# A nanobody interface with a PqqD family protein

The target is a PqqD family protein from Bacteroidota, and the sequence used here may be just one domain of it.

Target sequence: MNNMKNFTISNKGVAFENFIDEIVVVNLPIGYYYSLKGSARALFLHIVNGSNREILSKFIVSNFEVTMEDAVSAAEDFITKLDGHNLLVETMNVEDIIPNEMIERTPFDIPTIEIYDDMKELLSLDPIHDVDSVQGWPLKK

Starting nanobody (VHH), 114 residues: DVQLQESGGGLVQAGGSLRLSCAASGSIDSFFVIGWWRQAPGKEREFVARILLGRLTGLADSVKGRFTISIDSAENTLALQMNRLKPEDTAVYYCFALRGSQYWGQGTQVTVSS

The predicted pose of the binder on its target:
Amino acid sequence: MNNMKNFTISNKGVAFENFIDEIVVVNLPIGYYYSLKGSARALFLHIVNGSNREILSKFIVSNFEVTMEDAVSAAEDFITKLDGHNLLVETMNVEDIIPNEMIERTPFDIPTIEIYDDMKELLSLDPIHDVDSVQGWPLKK
Amino acid sequence: DVQLQESGGGLVQAGGSLRLSCAASGSIDSFFVIGWWRQAPGKEREFVARILLGRLTGLADSVKGRFTISIDSAENTLALQMNRLKPEDTAVYYCFALRGSQYWGQGTQVTVSS
Repeated sequence: MNNMKNFTISNKGVAFENFIDEIVVVNLPIGYYYSLKGSARALFLHIVNGSNREILSKFIVSNFEVTMEDAVSAAEDFITKLDGHNLLVETMNVEDIIPNEMIERTPFDIPTIEIYDDMKELLSLDPIHDVDSVQGWPLKK
Repeated sequence: DVQLQESGGGLVQAGGSLRLSCAASGSIDSFFVIGWWRQAPGKEREFVARILLGRLTGLADSVKGRFTISIDSAENTLALQMNRLKPEDTAVYYCFALRGSQYWGQGTQVTVSS
């Protein structure tokens, strides 16, 4: 468990893009990519601007129909998952959540991160080696 | 499903240029990988260039400095600008896209004469 107090999404070999239905994150050094949808997508976008455990929990309660107790648990689990993949770095730039009653809270799904390692060749910029997938990416059915 | 259609292939003298285009049936900006592979007679299909996340370009060492890959969002096309062509660039060039599944075009022939 890291002791990082304030964090944001790493920019060291990590990139992401916000697509219509999901955020796709790539970890170029290890060749993994990740899909984040629903609440996970919202939490990730919030973290891009800098966050911490307390602020993320407030963000969740402010935007989703969930108790603070469940928000704290979900925040911790989500942070732990991102940190376990080296997707977080320390930052000094965080802003507290200002309550806004105008925000319509939506149903809360448990934040999940889908993890994929089947495109390492394309992600590493080394397209010559795809020896671990046995069929290789050029093969069609 | 996604359909990809290449165009712009042809015969060109060594040192010349060609521009390949790939039209997609879905939004070109929706693929986390889109790019070009090629296959010369008797050889395995090999990577040429790709765009990751709509913005991160990568090229094979054999084409760096000569080829440029780009997306034209207004025309919904992927382009490959090929300059200073060599006979070794002779191949069928395939457009490739990845979004959950892999999608391949039918290919366009590029022939570089010495």

The site combines a strand surface (target A15 to F19, E22, V24, V26, Y33, S35 and Y116) with helical L122 and L123 and loop residues such as D118, M119 and W137. Numbering is sequential along each chain and follows no antibody scheme. All structures and binding effects described here are computed, and none has been measured.

At the outset, the nanobody's F32 in CDR1 and L52 and L53 in CDR2 lie against the strands, while R55 pairs with target E17. Its W37, R50, F96 and L98 meet the stretch from target M119 to L125. Each candidate is compared with the baseline, the best design up to that point.

## CDR1 and CDR2 on the strands

The first candidate, S30→E/R55→K, is predicted to be tolerated. In CDR2, lysine keeps both the arginine's salt bridge to target E17 and its hydrogen bond to the backbone of target F16, so either long cation seems to serve. The CDR1 glutamate only grazes target F19 and I20. The pose shifts, and the baseline stands.

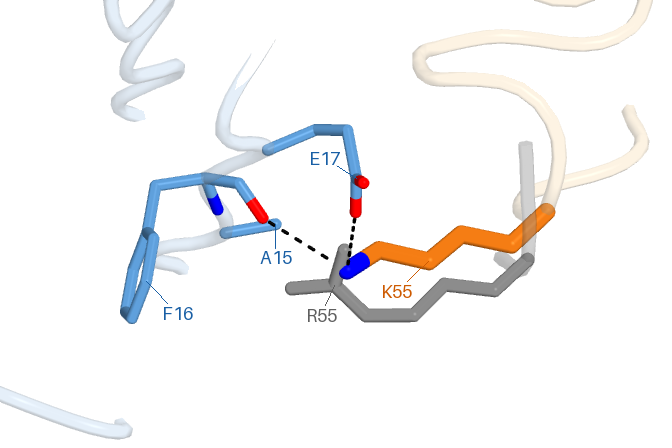
R55→K beside target A15, F16 and E17, with the old side chain in gray, the new one in orange and the target in blue. Each close-up shows one of several predicted models, with close polar atoms joined by dashes; a bond that most other predictions lack is treated as absent in the text.

With F32→L/L52→I/L56→I, predicted affinity falls. F32 covers target F19, V24 and Y33, whereas leucine reaches only Y33. Isoleucine at 52 holds target L123 but lets go of V26. New contacts from I56 to target L28 and from the nanobody's R99 to target E22 apparently cannot make up for the thinner hydrophobic packing.

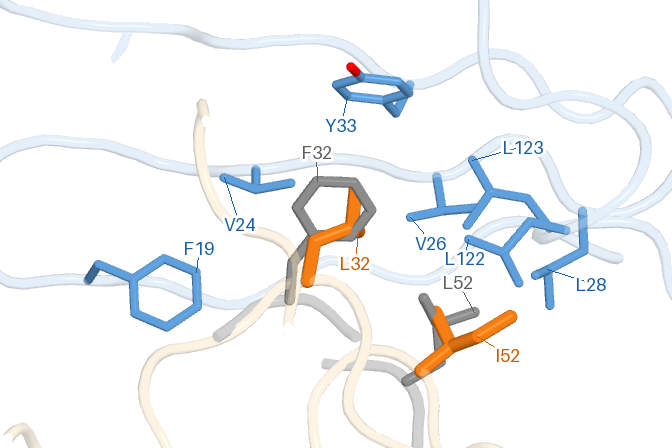
F32→L and L52→I among target F19, V24, V26, Y33 and L123.

S30→A/F31→L/L52→S is far less likely to bind, by the model, which finds no reliable placement for it. The two CDR1 residues only brush target F19 in the baseline, but L52 rests on target V26 and L123. A small polar serine in that greasy spot is the likeliest cause, although it is not tested alone.

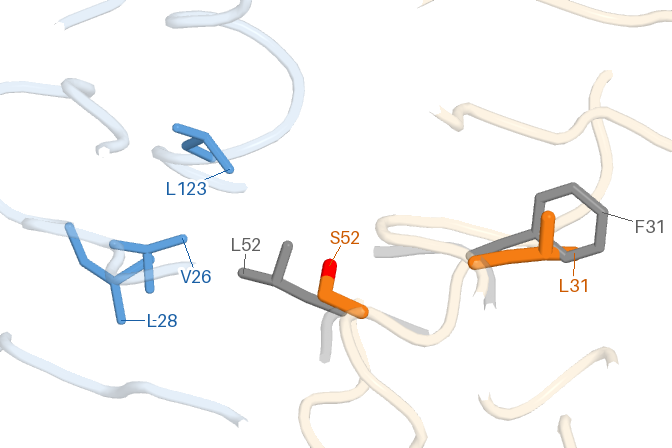
L52→S and F31→L laid onto the earlier pose, near target V26, L28 and L123.

S30→A/Y103→S leaves predicted affinity about level, despite a shift in pose. Alanine skims target F19 just as serine does, and position 103 in CDR3 has no lasting contact with either side chain. Neither mutation is kept.

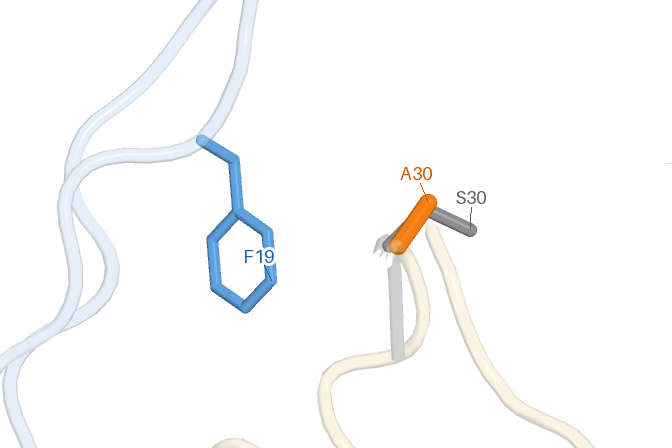
S30→A next to target F19.

S30→A/L53→I/Y103→K is predicted to destabilize the complex. L53 spreads across target A15, F16, E17, F19, V24 and V26; in the shifted pose, isoleucine misses F19 and V24. Since S30→A was just tolerated and K103 stays off the target, I suspect that isoleucine, branching closer to the backbone, fits this surface poorly. R99 again finds target E22 without rescuing the candidate.

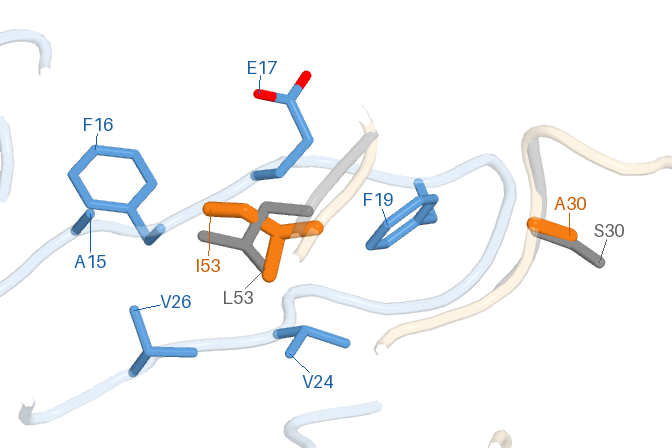
L53→I and S30→A, with the old binder laid onto the new pose, near target A15, F16, E17, F19, V24 and V26.

## CDR3 and the acidic strand residues

G100→Y is predicted to be advantageous and becomes the baseline. The CDR3 glycine makes no steady contact, while tyrosine packs against target Y33, S35 and Y116 and hydrogen-bonds to target E22 and S35. A ring tipped with a hydroxyl suits this partly aromatic, partly polar patch. As the pose adjusts, R99 gains a salt bridge to target E22 and L52 slips off target L123.

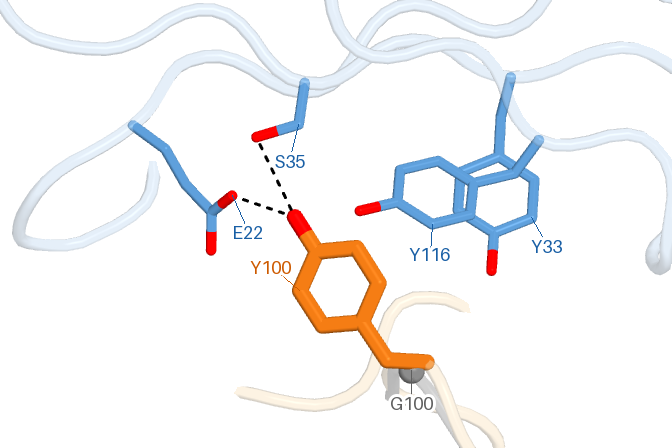
G100→Y, with the old binder laid onto the new pose, amid target E22, Y33, S35 and Y116.

R55→A is predicted to be severely damaging, and no dependable pose remains. Alanine can supply neither the charge for target E17 nor a side-chain hydrogen bond to the backbone of target F16. Because this mutation comes alone, the loss belongs to position 55. Together with the tolerated lysine, it argues for a long, positive side chain here.

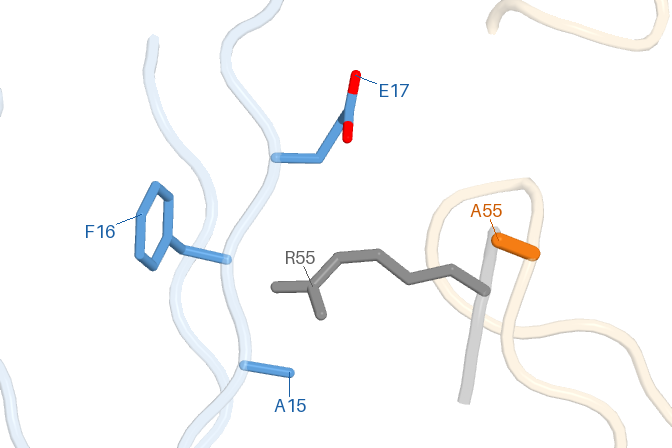
R55→A opposite target A15, F16 and E17.

Predicted affinity falls for S30→Q/T57→A/R99→Y. Tyrosine at 99 gives up the salt bridge to target E22 and finds no steady replacement, which is the most plausible cost. Q30 still only grazes target F19, and A57 in CDR2 loses a faint touch on target D130. The pose moves, bringing L98 onto target Y33.

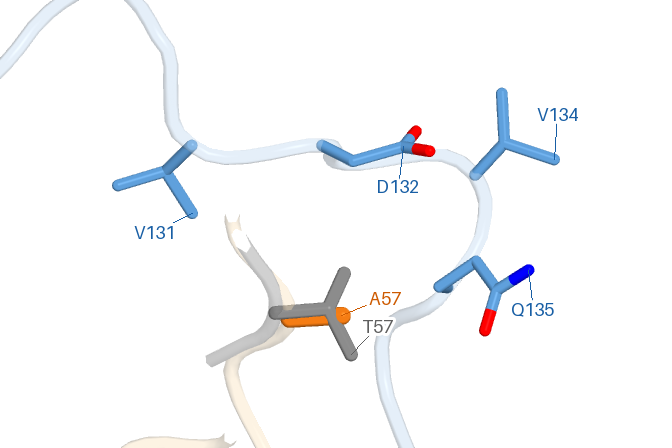
T57→A with target V131, D132, V134 and Q135.

## From the strands toward the helix

By the model, F32→L/L52→Q is much less likely to bind, with no trustworthy pose to inspect. In this baseline F32 covers target F19, V24 and Y33, and L52 lies on target V26 and M119. Shrinking one while making the other polar probably undermines the hydrophobic center from both sides.

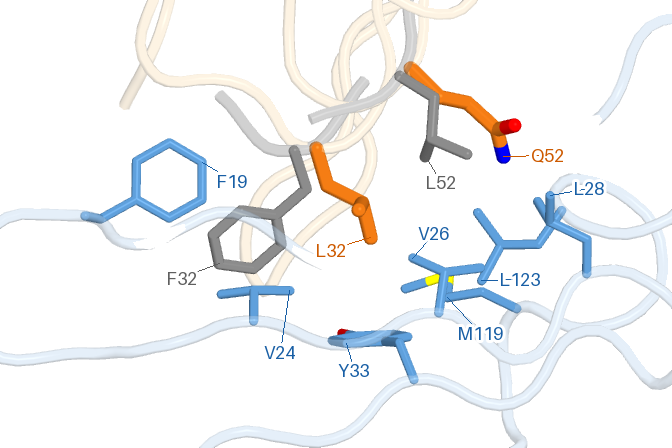
F32→L and L52→Q near target F19, V24, V26, Y33 and M119.

Predicted affinity rises with G58→A/S101→G, and both mutations are carried forward. A58 in CDR2 brushes target D130 as the glycine did, and G101 in CDR3 comes just within reach of target Y33 and D118. Elsewhere, L52 picks up target L28 and L98 picks up target Y33. Such light changes do not clearly explain the gain, though altered backbone flexibility may help the loops settle.

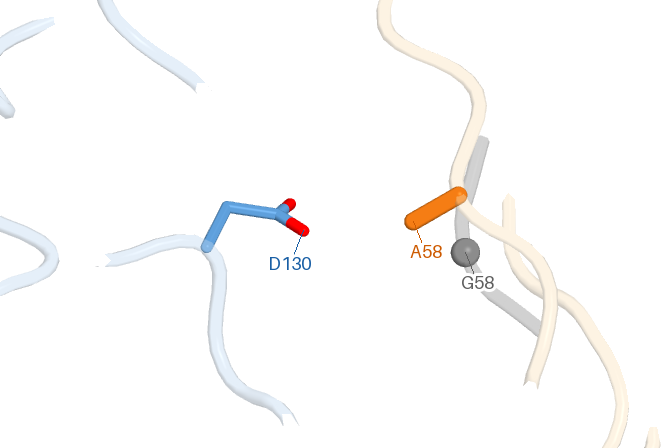
G58→A beside target D130.

V33→L/G54→R/L98→H is predicted to stabilize the complex, making it the new baseline. Where the CDR2 glycine had no steady partner, R54 forms a salt bridge with target E17, hydrogen-bonds to the backbone of target N18 and lies along target F19. H98 in CDR3 preserves the leucine's packing on target Y33 and M119, and adds packing and a backbone hydrogen bond at target D118. The nanobody's L33 in CDR1 rests on target M119, like the valine before it.

The added polar contacts seem to outweigh what is lost, namely L52's contact with target L28 and Q102's hydrogen bond to the backbone of target D118. No one mutation can be given the credit.

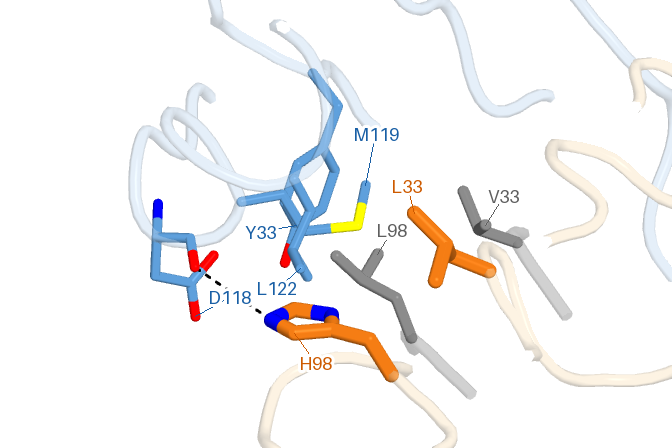
L98→H and V33→L around target Y33, D118, M119 and L122.

## The rim and the hydrophobic center

D29→N/R50→K/L56→I makes little difference to predicted affinity and is not adopted. In CDR2, R50 by now only skims target D126 and P127, while K50 hydrogen-bonds to the backbone of target L122 and L123. Position 56, however, trades packing on target W137 for a light touch on target A15, so the two changes may cancel. In CDR1, position 29 stays at the fringe of target F19.

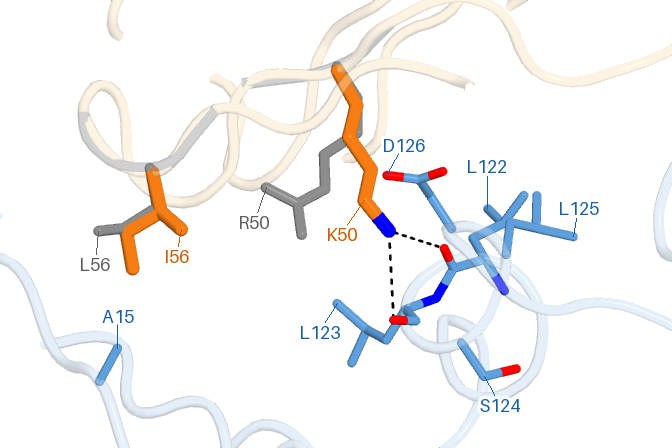
R50→K and L56→I, with the old binder laid onto the new pose, near target A15 and L122 through D126.

For F32→L/L52→V/Y100→H, predicted affinity falls sharply. L32 again loses target F19 and V24, although V52 still reaches target V26 and L123. H100 keeps the hydrogen bond to target E22 but loses the one to S35, along with the tyrosine's packing. The pose shifts, pulling R54 from target N18 and F19, and F96 from target L122. New contacts at nanobody positions 50, 58 and 98 appear to be poor compensation for losing two large rings.

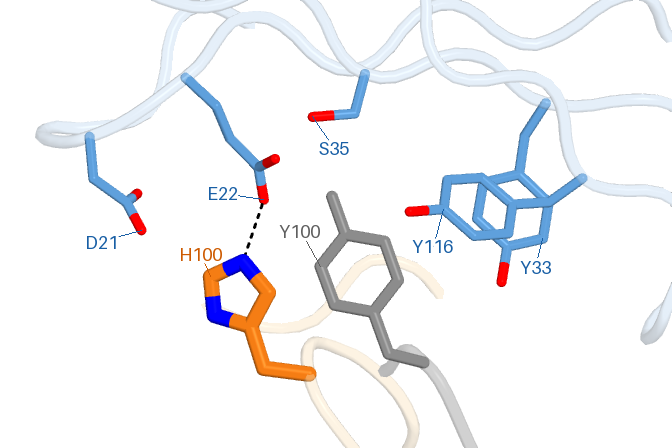
Y100→H near target E22, Y33, S35 and Y116.

F32→I/L33→H/T57→K is predicted to be damaging. I32 holds target V24 and Y33 and adds M119, but it too misses F19. H33 puts a polar ring against target M119 and L122, possibly a poor match, and K57 loses the threonine's slight contact with target I128. W37 and L52 gain some packing, and H98 moves its hydrogen bond from the backbone of target D118 to the side chain, while Y100 loses its bond to target S35. The cost may well be shared.

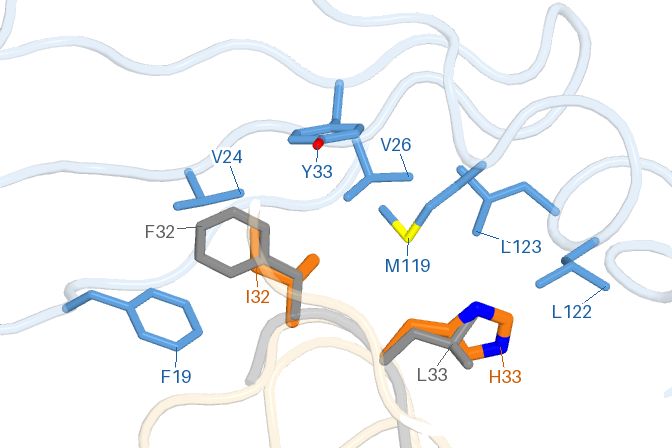
F32→I and L33→H among target F19, V24, Y33, M119 and L122.

The CDR2 mutations R54→K/L56→M/A58→V are predicted to be tolerated, without displacing the baseline. K54 retains the hydrogen bond to the backbone of target N18 and packs on target E17 and F19, though the salt bridge is gone. M56 packs on target A15 in place of W137, and V58 only brushes target P127. The salt bridge from position 54 therefore looks dispensable in this setting.

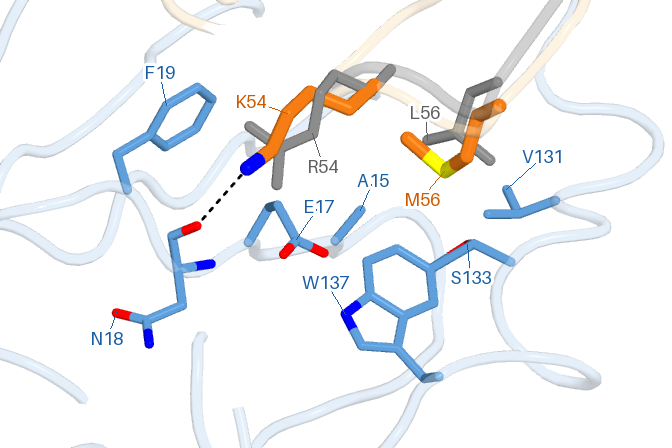
R54→K and L56→M near target A15, E17, N18, F19 and W137.

## The assembled interface

The best design carries V33→L/G54→R/G58→A/L98→H/G100→Y/S101→G. By the model it is far more likely to bind than the starting nanobody, and its interface is predicted with confidence.

Final sequence: DVQLQESGGGLVQAGGSLRLSCAASGSIDSFFLIGWWRQAPGKEREFVARILLRRLTALADSVKGRFTISIDSAENTLALQMNRLKPEDTAVYYCFAHRYGQYWGQGTQVTVSS

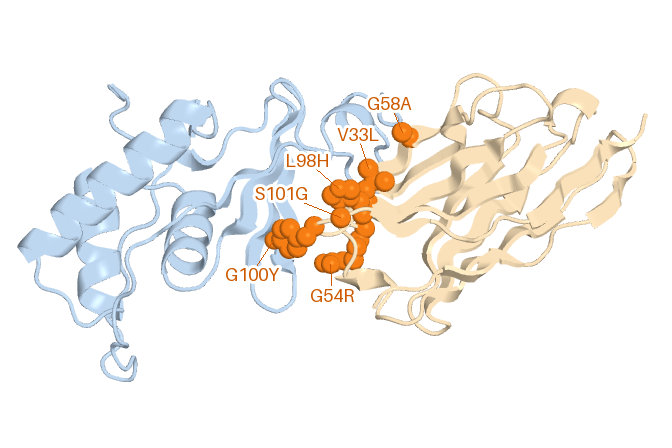
The whole final complex, with the target in pale blue, the binder in pale orange and the side chains that differ from the start as orange spheres.

The predictions favor a hydrophobic center made of nanobody F32, L52 and L53, covering target F19, V24, V26, Y33 and L123. Every candidate that alters one of these fares worse, though always with other mutations present, so even conservative swaps deserve caution. Beside them, the favored design places L33 on target M119, and W37 and F96 on target L122.

Around that center, the predictions favor long cations facing the acidic strand residues: arginine or lysine at nanobody positions 54 and 55 by target E17, and arginine at 99 by target E22. In CDR3 they favor tyrosine at 100, which both packs and hydrogen-bonds, and the best design pairs it with H98 against target D118. Nanobody positions 29, 30, 56 and 103 appear more forgiving. What the model argues against is a short, uncharged residue at 55, a polar one at 52, and giving up the phenylalanine at 32 or the tyrosine at 100.